Fitting a helical minibinder to a YbaB/EbfC family protein

A surface that mixes oily side chains with charged ones poses an awkward problem: a binder must cover the hydrocarbon without stranding polar groups away from water or pushing like charges together. The target here, a YbaB/EbfC family nucleoid-associated protein from an Omnitrophica bacterium, offered such a surface along its helices and C-terminal tail.

Target sequence: MLDKLKNIFEAQKKMNEVKKGLEGICIDHEAAGGKIKISMTGTQRVVSFEIDSEFLQPEKKEKLQKELVSCVNGAADKVQRVAAEKLKSTMGDLKIPGF

Starting binder, 86 residues forming two helices joined by a loop: SEEEEEEEEEEEEEEALEEIEALERKMKVLKEQLRELEELLEGPKPGEPAKASKMVKKIIDEMQELFDQLEPKYAELIEIEERLEQ

Modelled complex:
Amino acid sequence: MLDKLKNIFEAQKKMNEVKKGLEGICIDHEAAGGKIKISMTGTQRVVSFEIDSEFLQPEKKEKLQKELVSCVNGAADKVQRVAAEKLKSTMGDLKIPGF
Amino acid sequence: SEEEEEEEEEEEEEEALEEIEALERKMKVLKEQLRELEELLEGPKPGEPAKASKMVKKIIDEMQELFDQLEPKYAELIEIEERLEQ
């Protein structure tokens, strides 16, 4: 029983670390051959864009819009996978009944 | 009498053990949710891009709640068992 209590304390600590780690996730993602870059948080909030000046011409408007949509959706997918893998890895290390 | 006190504490121990077992069974349910998350990560599931994020948050919240419930019950059982040894 004392070992179970110690394991629960360790599990609580690890879960707090996961929660804080998920809040600190910031992923970088690229599109358009690296000419468009995005940074996105673990809560899928866009932090920044970097856009190559070649896209700042009027004739590039439609291509830029399509690349931005693809870039945001790709970053969101990456964030989801990173968050889920972090939880999976942490839970695999817990020493409590049922895990 | 000593016999009555010991019987009462043994009943208290049994009740604590039953509550602990119930909480530990809920942990098995969370393990099933983790397995579902693993399947979502390995398979192509178009049309459900936010499901993994919601499952992660739900699992974390439920695990923390269950750990918070288990901790005092393990501590309570330790105290009961110490009293029965004296």
């Amino acid at each position: 029983m004392l070992d179970k209590l110690k394991n629960i304390f360790e599990a609580q600590k690890k879960m707090n670390e996961v929660k804080k780690g998920l809040e600190g996730i910031c992923i970088d993602h690229e599109a358009a051959g690296g000419k468009i870059k995005i940074s996105m948080t673990g809560t899928q909030r866009v932090v920044s864009f970097e856009i190559d000046s070649e896209f700042l011409q009027p004739e590039k408007k439609e291509k830029l819009q399509k690349e931005l949509v693809s870039c945001v959706n790709g970053a969101a997918d990456k964030v989801q996978r990173v968050a889920a893998e972090k939880l999976k890895s942490t839970m695999g290390d817990l020493k409590i009944p049922g895990f | 009498s000593e016999e009555e006190e010991e019987e009462e504490e043994e009943e208290e121990e049994e009740e604590a053990l039953e509550e602990i077992e119930a909480l530990e069974r809920k942990m098995k349910v969370l393990k099933e949710q983790l397995r579902e998350l693993e399947e979502l990560l390995e398979g192509p599931k178009p049309g459900e891009p936010a499901k993994a994020s919601k499952m992660v948050k739900k699992i974390i919240d439920e695990m923390q709640e269950l750990f918070d419930q288990l901790e005092p019950k393990y501590a309570e059982l330790i105290e009961i068992e110490e009293r029965l040894e004296q």

Structures and outcomes were computed, not measured, with binding changes reflecting how a prediction model rated each variant's interface. Each step was made on the best design so far, called the current lead, and compared with it.

Step 1 made p.Leu34Tyr in the binder's first helix, where leucine lay against target Lys88 and Met91. The variant was a better predicted binder and became the current lead. Tyrosine kept both partners and also reached target Leu87 and Phe99, suggesting that its ring helped by bridging the target's helix and tail.

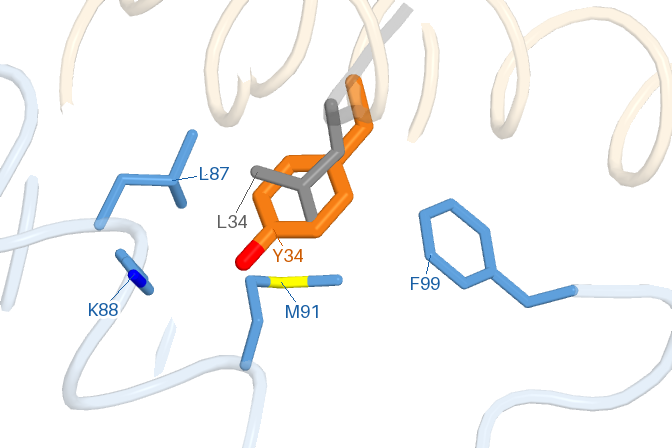
The p.Leu34Tyr site, with the old side chain in gray, the new one in orange, and target Leu87, Lys88, Met91 and Phe99 in blue. Only one of the repeated predictions is pictured each time, with dashes for its possible hydrogen bonds; the text follows the consensus of the predictions, so the two can differ.

Step 2 introduced p.Leu41Arg near the end of that helix. Leucine had touched target Ala84, Glu85 and Lys88 and made a backbone hydrogen bond to target Arg81. The design ranked far lower and was dropped. Arginine formed a salt bridge with Glu85, but sat near the positive Lys88 and lost Ala84 and Arg81. The ion pair probably could not repay those costs.

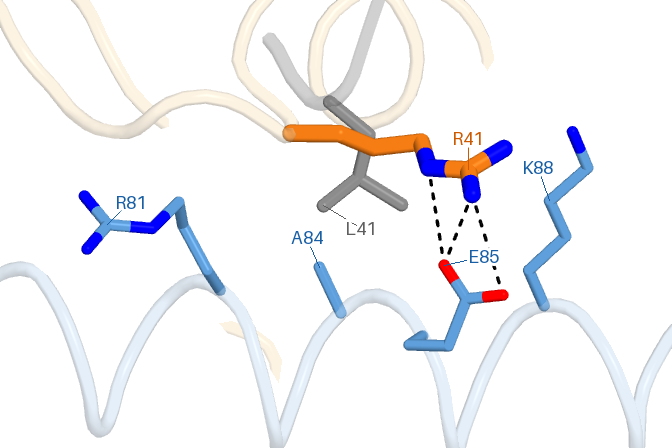
The p.Leu41Arg mutation beside target Arg81, Ala84, Glu85 and Lys88.

Step 3, p.Asp68Asn, neutralized a second-helix side chain that hydrogen-bonded to target Gln12. Predicted binding was essentially unchanged, so the current lead stayed. Asparagine made the same bond, which apparently did not need a charge.

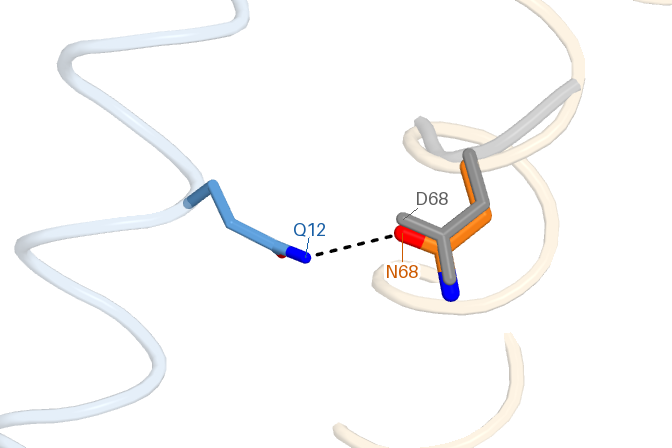
The p.Asp68Asn mutation beside target Gln12.

Step 4 tested p.Lys31Arg in the first helix, where lysine rested on target Phe99. The variant ranked about level and was not kept. Arginine also rested on Phe99, consistent with one long, positive side chain standing in for another.

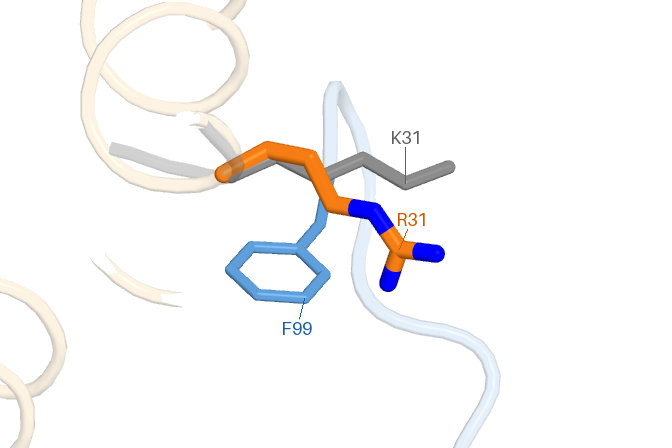
The p.Lys31Arg mutation with target Phe99.

Step 5, p.Leu37Ser, replaced a first-helix leucine that covered target Ala84. This design was expected to be a much weaker binder and was discarded. Serine found no steady partner, and the binder shifted on the target. Since alanine hardly protrudes, the binder probably had to supply the nonpolar bulk here.

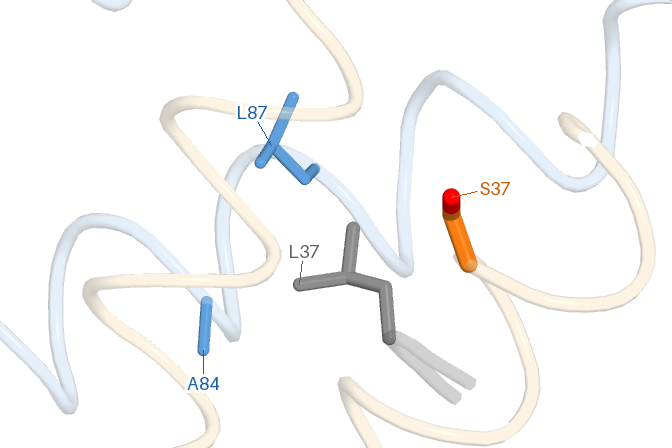
The p.Leu37Ser site with target Ala84 and Leu87.

Step 6 combined p.Ala22Val, p.Ala50Phe and p.Phe67Leu. In the binder, first-helix Ala22 had no steady contact, loop residue Ala50 grazed target Gln80, and second-helix Phe67 met target Ile8, Ala11, Gln12 and Ile96. The combination ranked higher, and all three mutations joined Tyr34 in the current lead. Phe50 lay across target Asp77, Gln80, Arg81 and Ala84, with backbone hydrogen bonds to Asp77 and Gln80. Leu67 kept the old partners except Ile96, while Val22 remained unengaged. The anchored loop was a plausible source of the gain, but no mutation was tested alone.

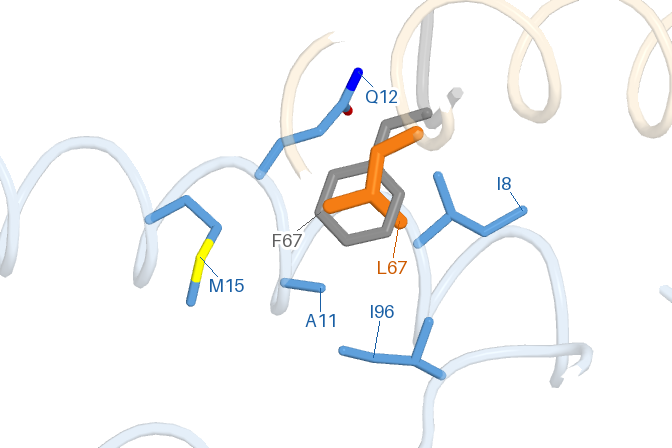
The p.Phe67Leu mutation among target Ile8, Ala11, Gln12, Met15 and Ile96.

Step 7 joined p.Phe50Trp in the loop to p.Gln64Ile and p.Glu71Leu in the second helix. Phe50 had occupied the patch around target Gln80, Gln64 had hydrogen-bonded to target Asn16 and Lys19, and Glu71 had bonded to target Gln12 while touching Ile8 and Phe9. The result, a poorer predicted binder, was set aside. Tryptophan moved to target Met40, Gln44 and Ala76, and the new aliphatic side chains made contact without those hydrogen bonds. Either the relocated ring or the lost polar bonds could have been responsible.

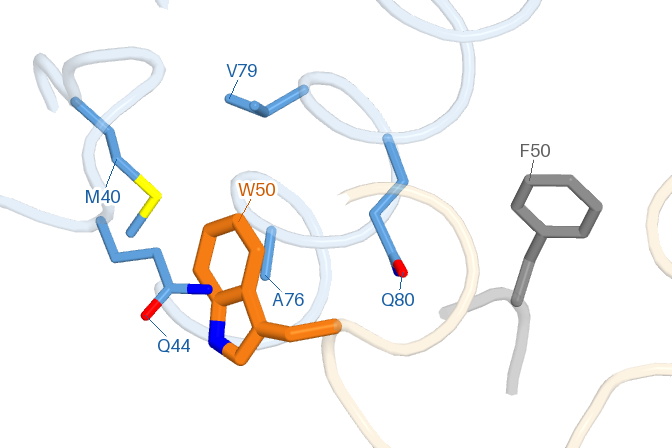
The p.Phe50Trp site with target Met40, Gln44, Ala76 and Gln80, the old binder laid onto the new pose.

Step 8 made p.Pro49Ser in the loop, where proline only brushed target Asp77. The mutation was predicted to destabilize the complex and was not kept. Serine hydrogen-bonded to target Asp77 and Gln80, but binder Phe50 lost its backbone bond to Asp77. Proline's rigidity may have been worth more than the added bonds.

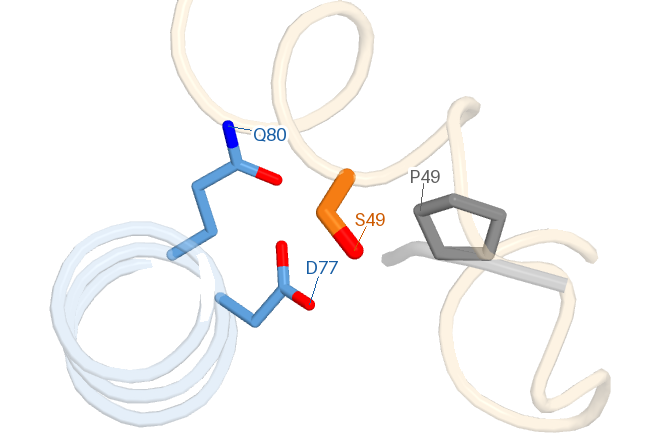
The p.Pro49Ser site with target Asp77 and Gln80, the old binder laid onto the new pose.

Step 9, p.Tyr34Met, exchanged the ring that touched target Lys88, Met91 and Phe99 for a flexible chain. It ranked lower, and tyrosine stayed. Methionine contacted target Leu87, Lys88 and Met91 but, like the original leucine, missed Phe99. This supported the idea that reaching the tail mattered.

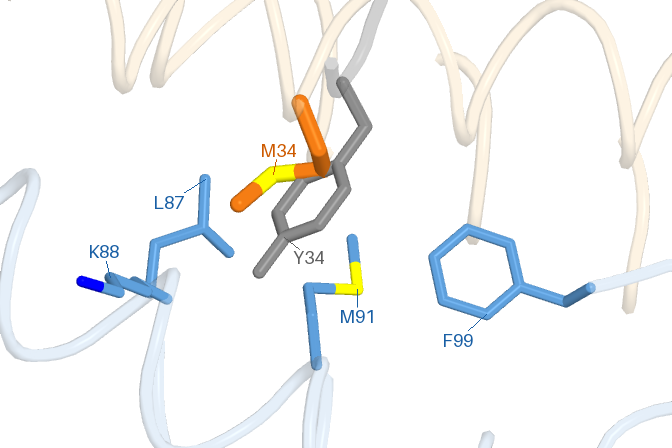
The p.Tyr34Met mutation among target Leu87, Lys88, Met91 and Phe99.

Step 10 tried p.Leu70Met in the second helix, where leucine skimmed target Ile8 and Pro97. Expected binding hardly moved, and leucine was retained. Methionine settled against Pro97, a contact that seemed to add little.

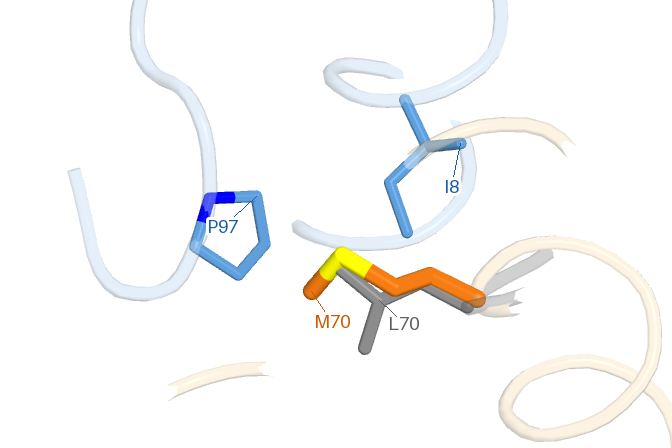
The p.Leu70Met mutation with target Ile8 and Pro97.

Step 11 grouped p.Leu41Arg, p.Pro49Ser and p.Glu71Ile. Binder Leu41 had touched target Arg81, Ala84, Glu85 and Lys88, Pro49 had grazed target Asp77, and Glu71 had met target Ile8, Phe9 and Gln12. The variant was a far poorer predicted binder and was dropped. Arg41 sat near the like-charged Lys88, Ser49 bonded to Asp77, and Ile71 reached target Leu5 but gave up the Gln12 hydrogen bond. The first two mutations had each ranked lower alone, so isoleucine's share was unclear.

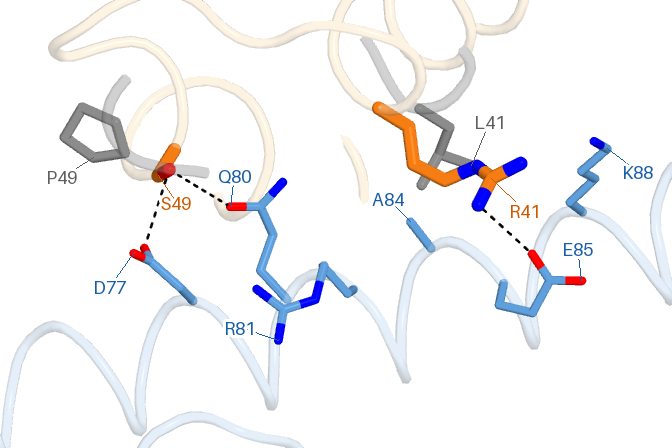
The p.Leu41Arg and p.Pro49Ser mutations with target Asp77, Gln80, Arg81, Ala84, Glu85 and Lys88.

Step 12, p.Glu24Arg, reversed a first-helix charge lying against target Pro97 and Gly98. The design ranked lower and was not adopted. Arginine touched the same residues, so its own contacts did not explain the result, although the distant binder residues Leu41 and Phe50 lost some of theirs.

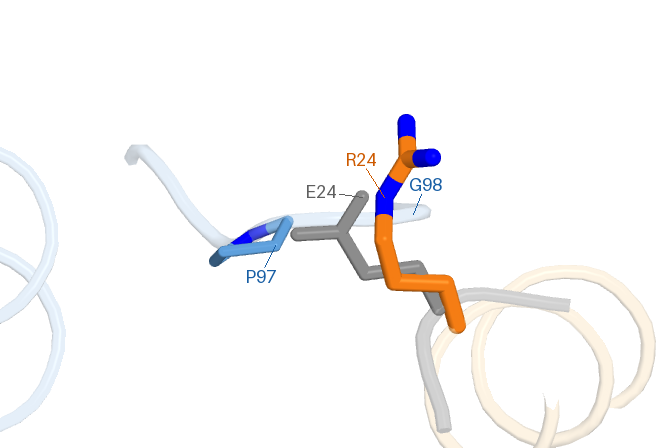
The p.Glu24Arg mutation beside target Pro97 and Gly98.

Step 13 brought together p.Lys31Phe, p.Lys51His and p.Ile78Asp. Binder Lys31 had rested on target Phe99, Lys51 in the loop had brushed target Gln80, and Ile78 in the second helix had nestled among target Met1, Leu2 and Leu5. The set was predicted to destabilize the complex greatly and was rejected. In a shifted pose, Phe31 met target Ile96 and Phe99, His51 grazed target Gln44, and Asp78 kept only Met1. A carboxylate in that oily cluster was a likely liability, though it was not isolated.

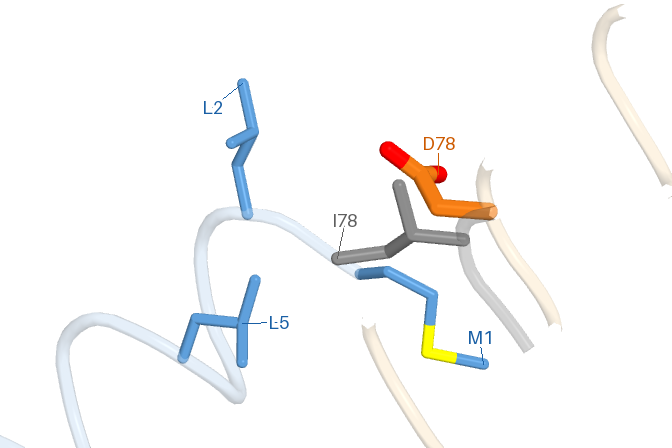
The p.Ile78Asp mutation with target Met1, Leu2 and Leu5.

Step 14 applied p.Leu41Arg alone, now with Phe50 in the binder's loop. Leucine had spanned target Arg81, Ala84, Glu85 and Lys88. The variant was expected to be a weaker binder, and leucine stayed. This time arginine made no steady contact, and Phe50 lost its backbone bonds. Across the arginine variants, losing leucine's fit seemed a more general explanation than charge repulsion.

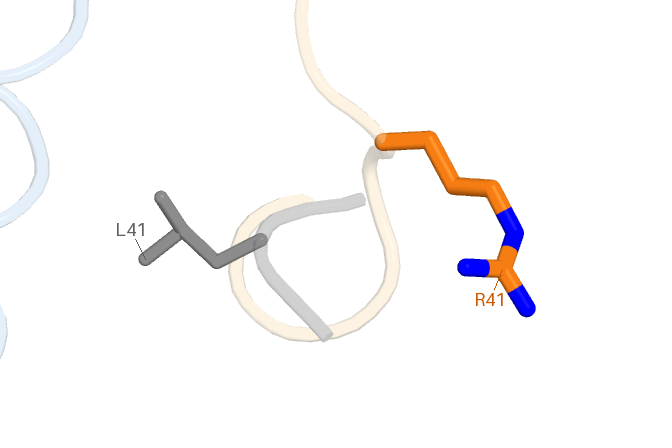
The p.Leu41Arg site, the old binder laid onto the new pose, with no target residue near enough to draw.

Step 15, p.Tyr74Ala, removed a second-helix ring that touched target Met1, Lys4, Ile8 and Pro97. It ranked far lower and was discarded. The binder could no longer be placed reliably, so new contacts could not be assigned. Tyrosine had probably served as an anchor by engaging both ends of the target chain.

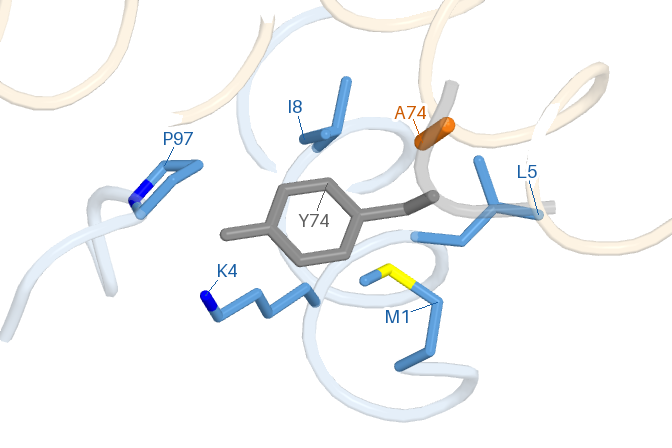
The p.Tyr74Ala site with target Met1, Lys4, Leu5, Ile8 and Pro97.

Step 16 put p.Ile59Leu, p.Ile60Leu and p.Glu81Tyr into the second helix. Binder Ile59 had touched target Leu87, Ile60 had met target Val18, Lys19 and Leu87, and Glu81 had skimmed target Met1. A much poorer predicted binder resulted, and the current lead stood. The pose moved, with Leu59 only grazing target Met91, Leu60 adding target Met15, and Tyr81 still hardly reaching Met1. Side-chain branching may have mattered here, but the three effects could not be separated.

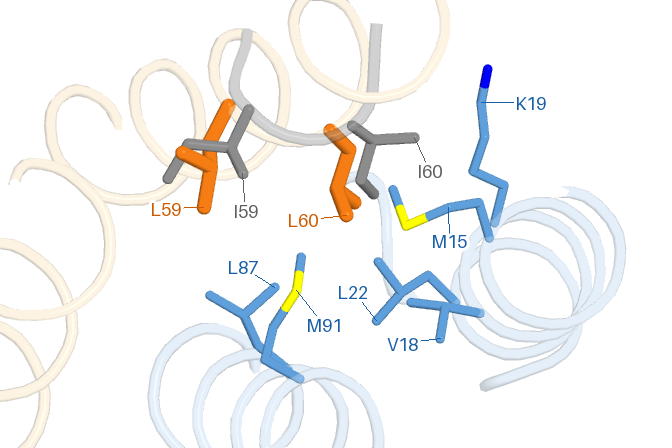
The p.Ile59Leu and p.Ile60Leu mutations with target Met15, Val18, Lys19, Leu87 and Met91.

Step 17 combined p.Lys31Ser, p.Phe50Ile and the reversion p.Leu67Phe. Binder Lys31 had touched target Phe99, Phe50 the patch around target Gln80, and Leu67 target Ile8, Ala11 and Gln12. The design ranked far lower and was dropped. With the binder repositioned, Ser31 hydrogen-bonded to the Phe99 backbone, Phe67 added target Met15, Ile96 and Phe99, and Ile50 moved to target Gly42, Thr43 and Gln44. As with tryptophan, leaving the Gln80 patch may have contributed.

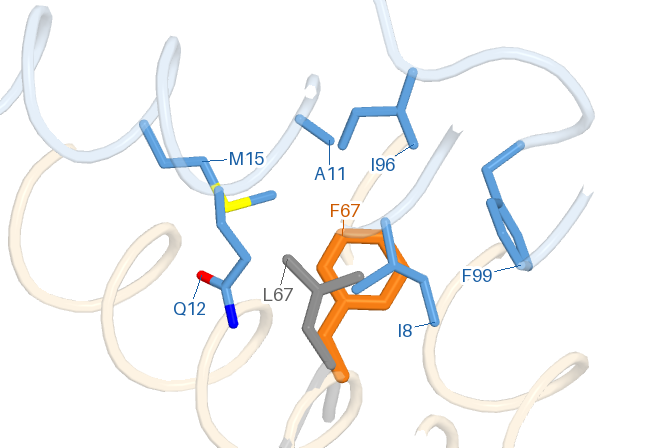
The p.Leu67Phe site with target Ile8, Ala11, Gln12, Met15, Ile96 and Phe99, the old binder laid onto the new pose.

Step 18, p.Pro49Arg, replaced the loop proline that lightly touched target Asp77. It was expected to be a weaker binder and was not kept. Arginine made a salt bridge with Asp77 and hydrogen bonds to target Asn73 and Gln80. Yet binder Phe50 lost its backbone bond to Asp77, as it had beside serine, again suggesting that proline helped by shaping the loop.

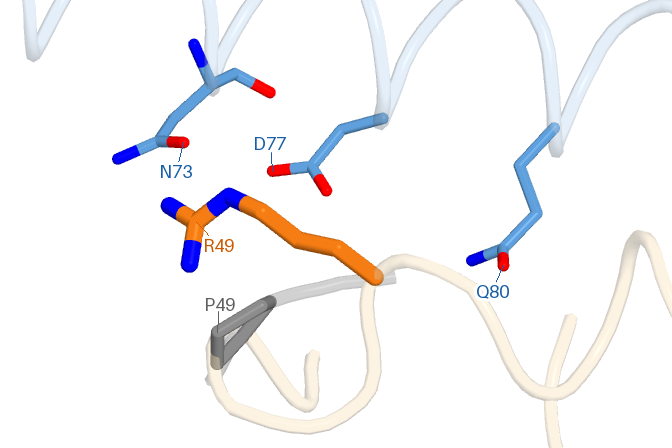
The p.Pro49Arg site with target Asn73, Asp77 and Gln80, the old binder laid onto the new pose.

Step 19 tested p.Lys28Leu, p.Lys31Gln and p.Leu67Ile. Binder Lys28, in the first helix, had brushed target Gly98, Lys31 had rested on target Phe99, and Leu67 had met target Ile8, Ala11 and Gln12. The variant ranked far lower and was set aside. Leu28 and Gln31 both touched Phe99, Ile67 traded Ala11 for target Met15, and the shifted binder lost contacts with target Pro97 and Gly98. A disturbed fit along the tail was a possible cause, with no single mutation to blame.

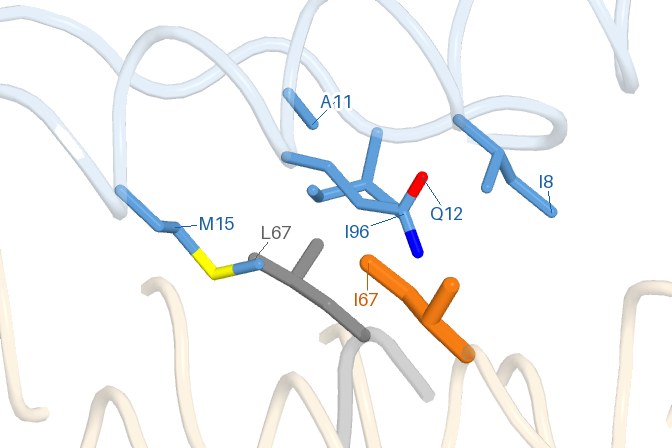
The p.Leu67Ile mutation among target Ile8, Ala11, Gln12, Met15 and Ile96.

The best design overall came from step 6 and carried p.Ala22Val, p.Leu34Tyr, p.Ala50Phe and p.Phe67Leu. It was a far better predicted binder than the starting design, and its interface was modelled with confidence.

Final sequence: SEEEEEEEEEEEEEEALEEIEVLERKMKVLKEQYRELEELLEGPKPGEPFKASKMVKKIIDEMQELLDQLEPKYAELIEIEERLEQ

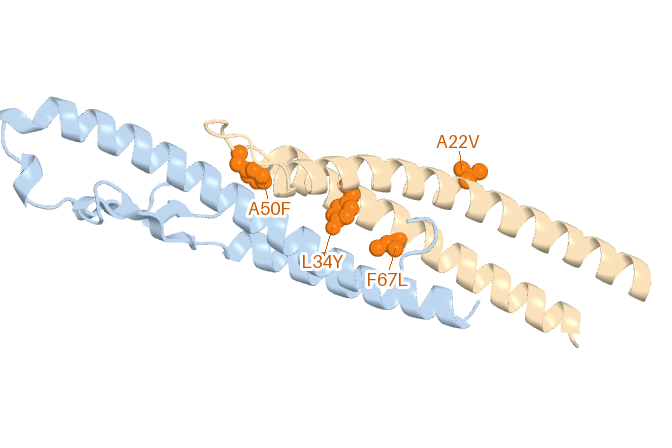
The whole final complex, with the target in pale blue, the binder in pale orange, and side chains that differ from the start as orange spheres.

Against this target, the predictions favored a binder with aromatic rings spread along the interface: Tyr34 between target Met91 and Phe99, Tyr74 where the target's two ends met, and Phe50 around target Gln80. Single mutations supported both tyrosines, whereas Phe50 was only ever changed alongside other residues. The predictions also favored nonpolar leucines at binder positions 37 and 41 over target Ala84, proline at 49, and glutamate over arginine at 24. Less directly, they supported keeping the binder's aliphatic Ile59, Ile60, Leu67 and Ile78 and its hydrogen-bonding Gln64 and Glu71. Binder positions 31, 68 and 70 tolerated conservative replacements.

The changes to avoid were shrinking the anchors, putting charged or small polar groups where hydrocarbon covered the target, and giving up the loop proline for extra polar bonds. A new salt bridge or hydrogen bond did not improve predicted binding when the surrounding fit was lost.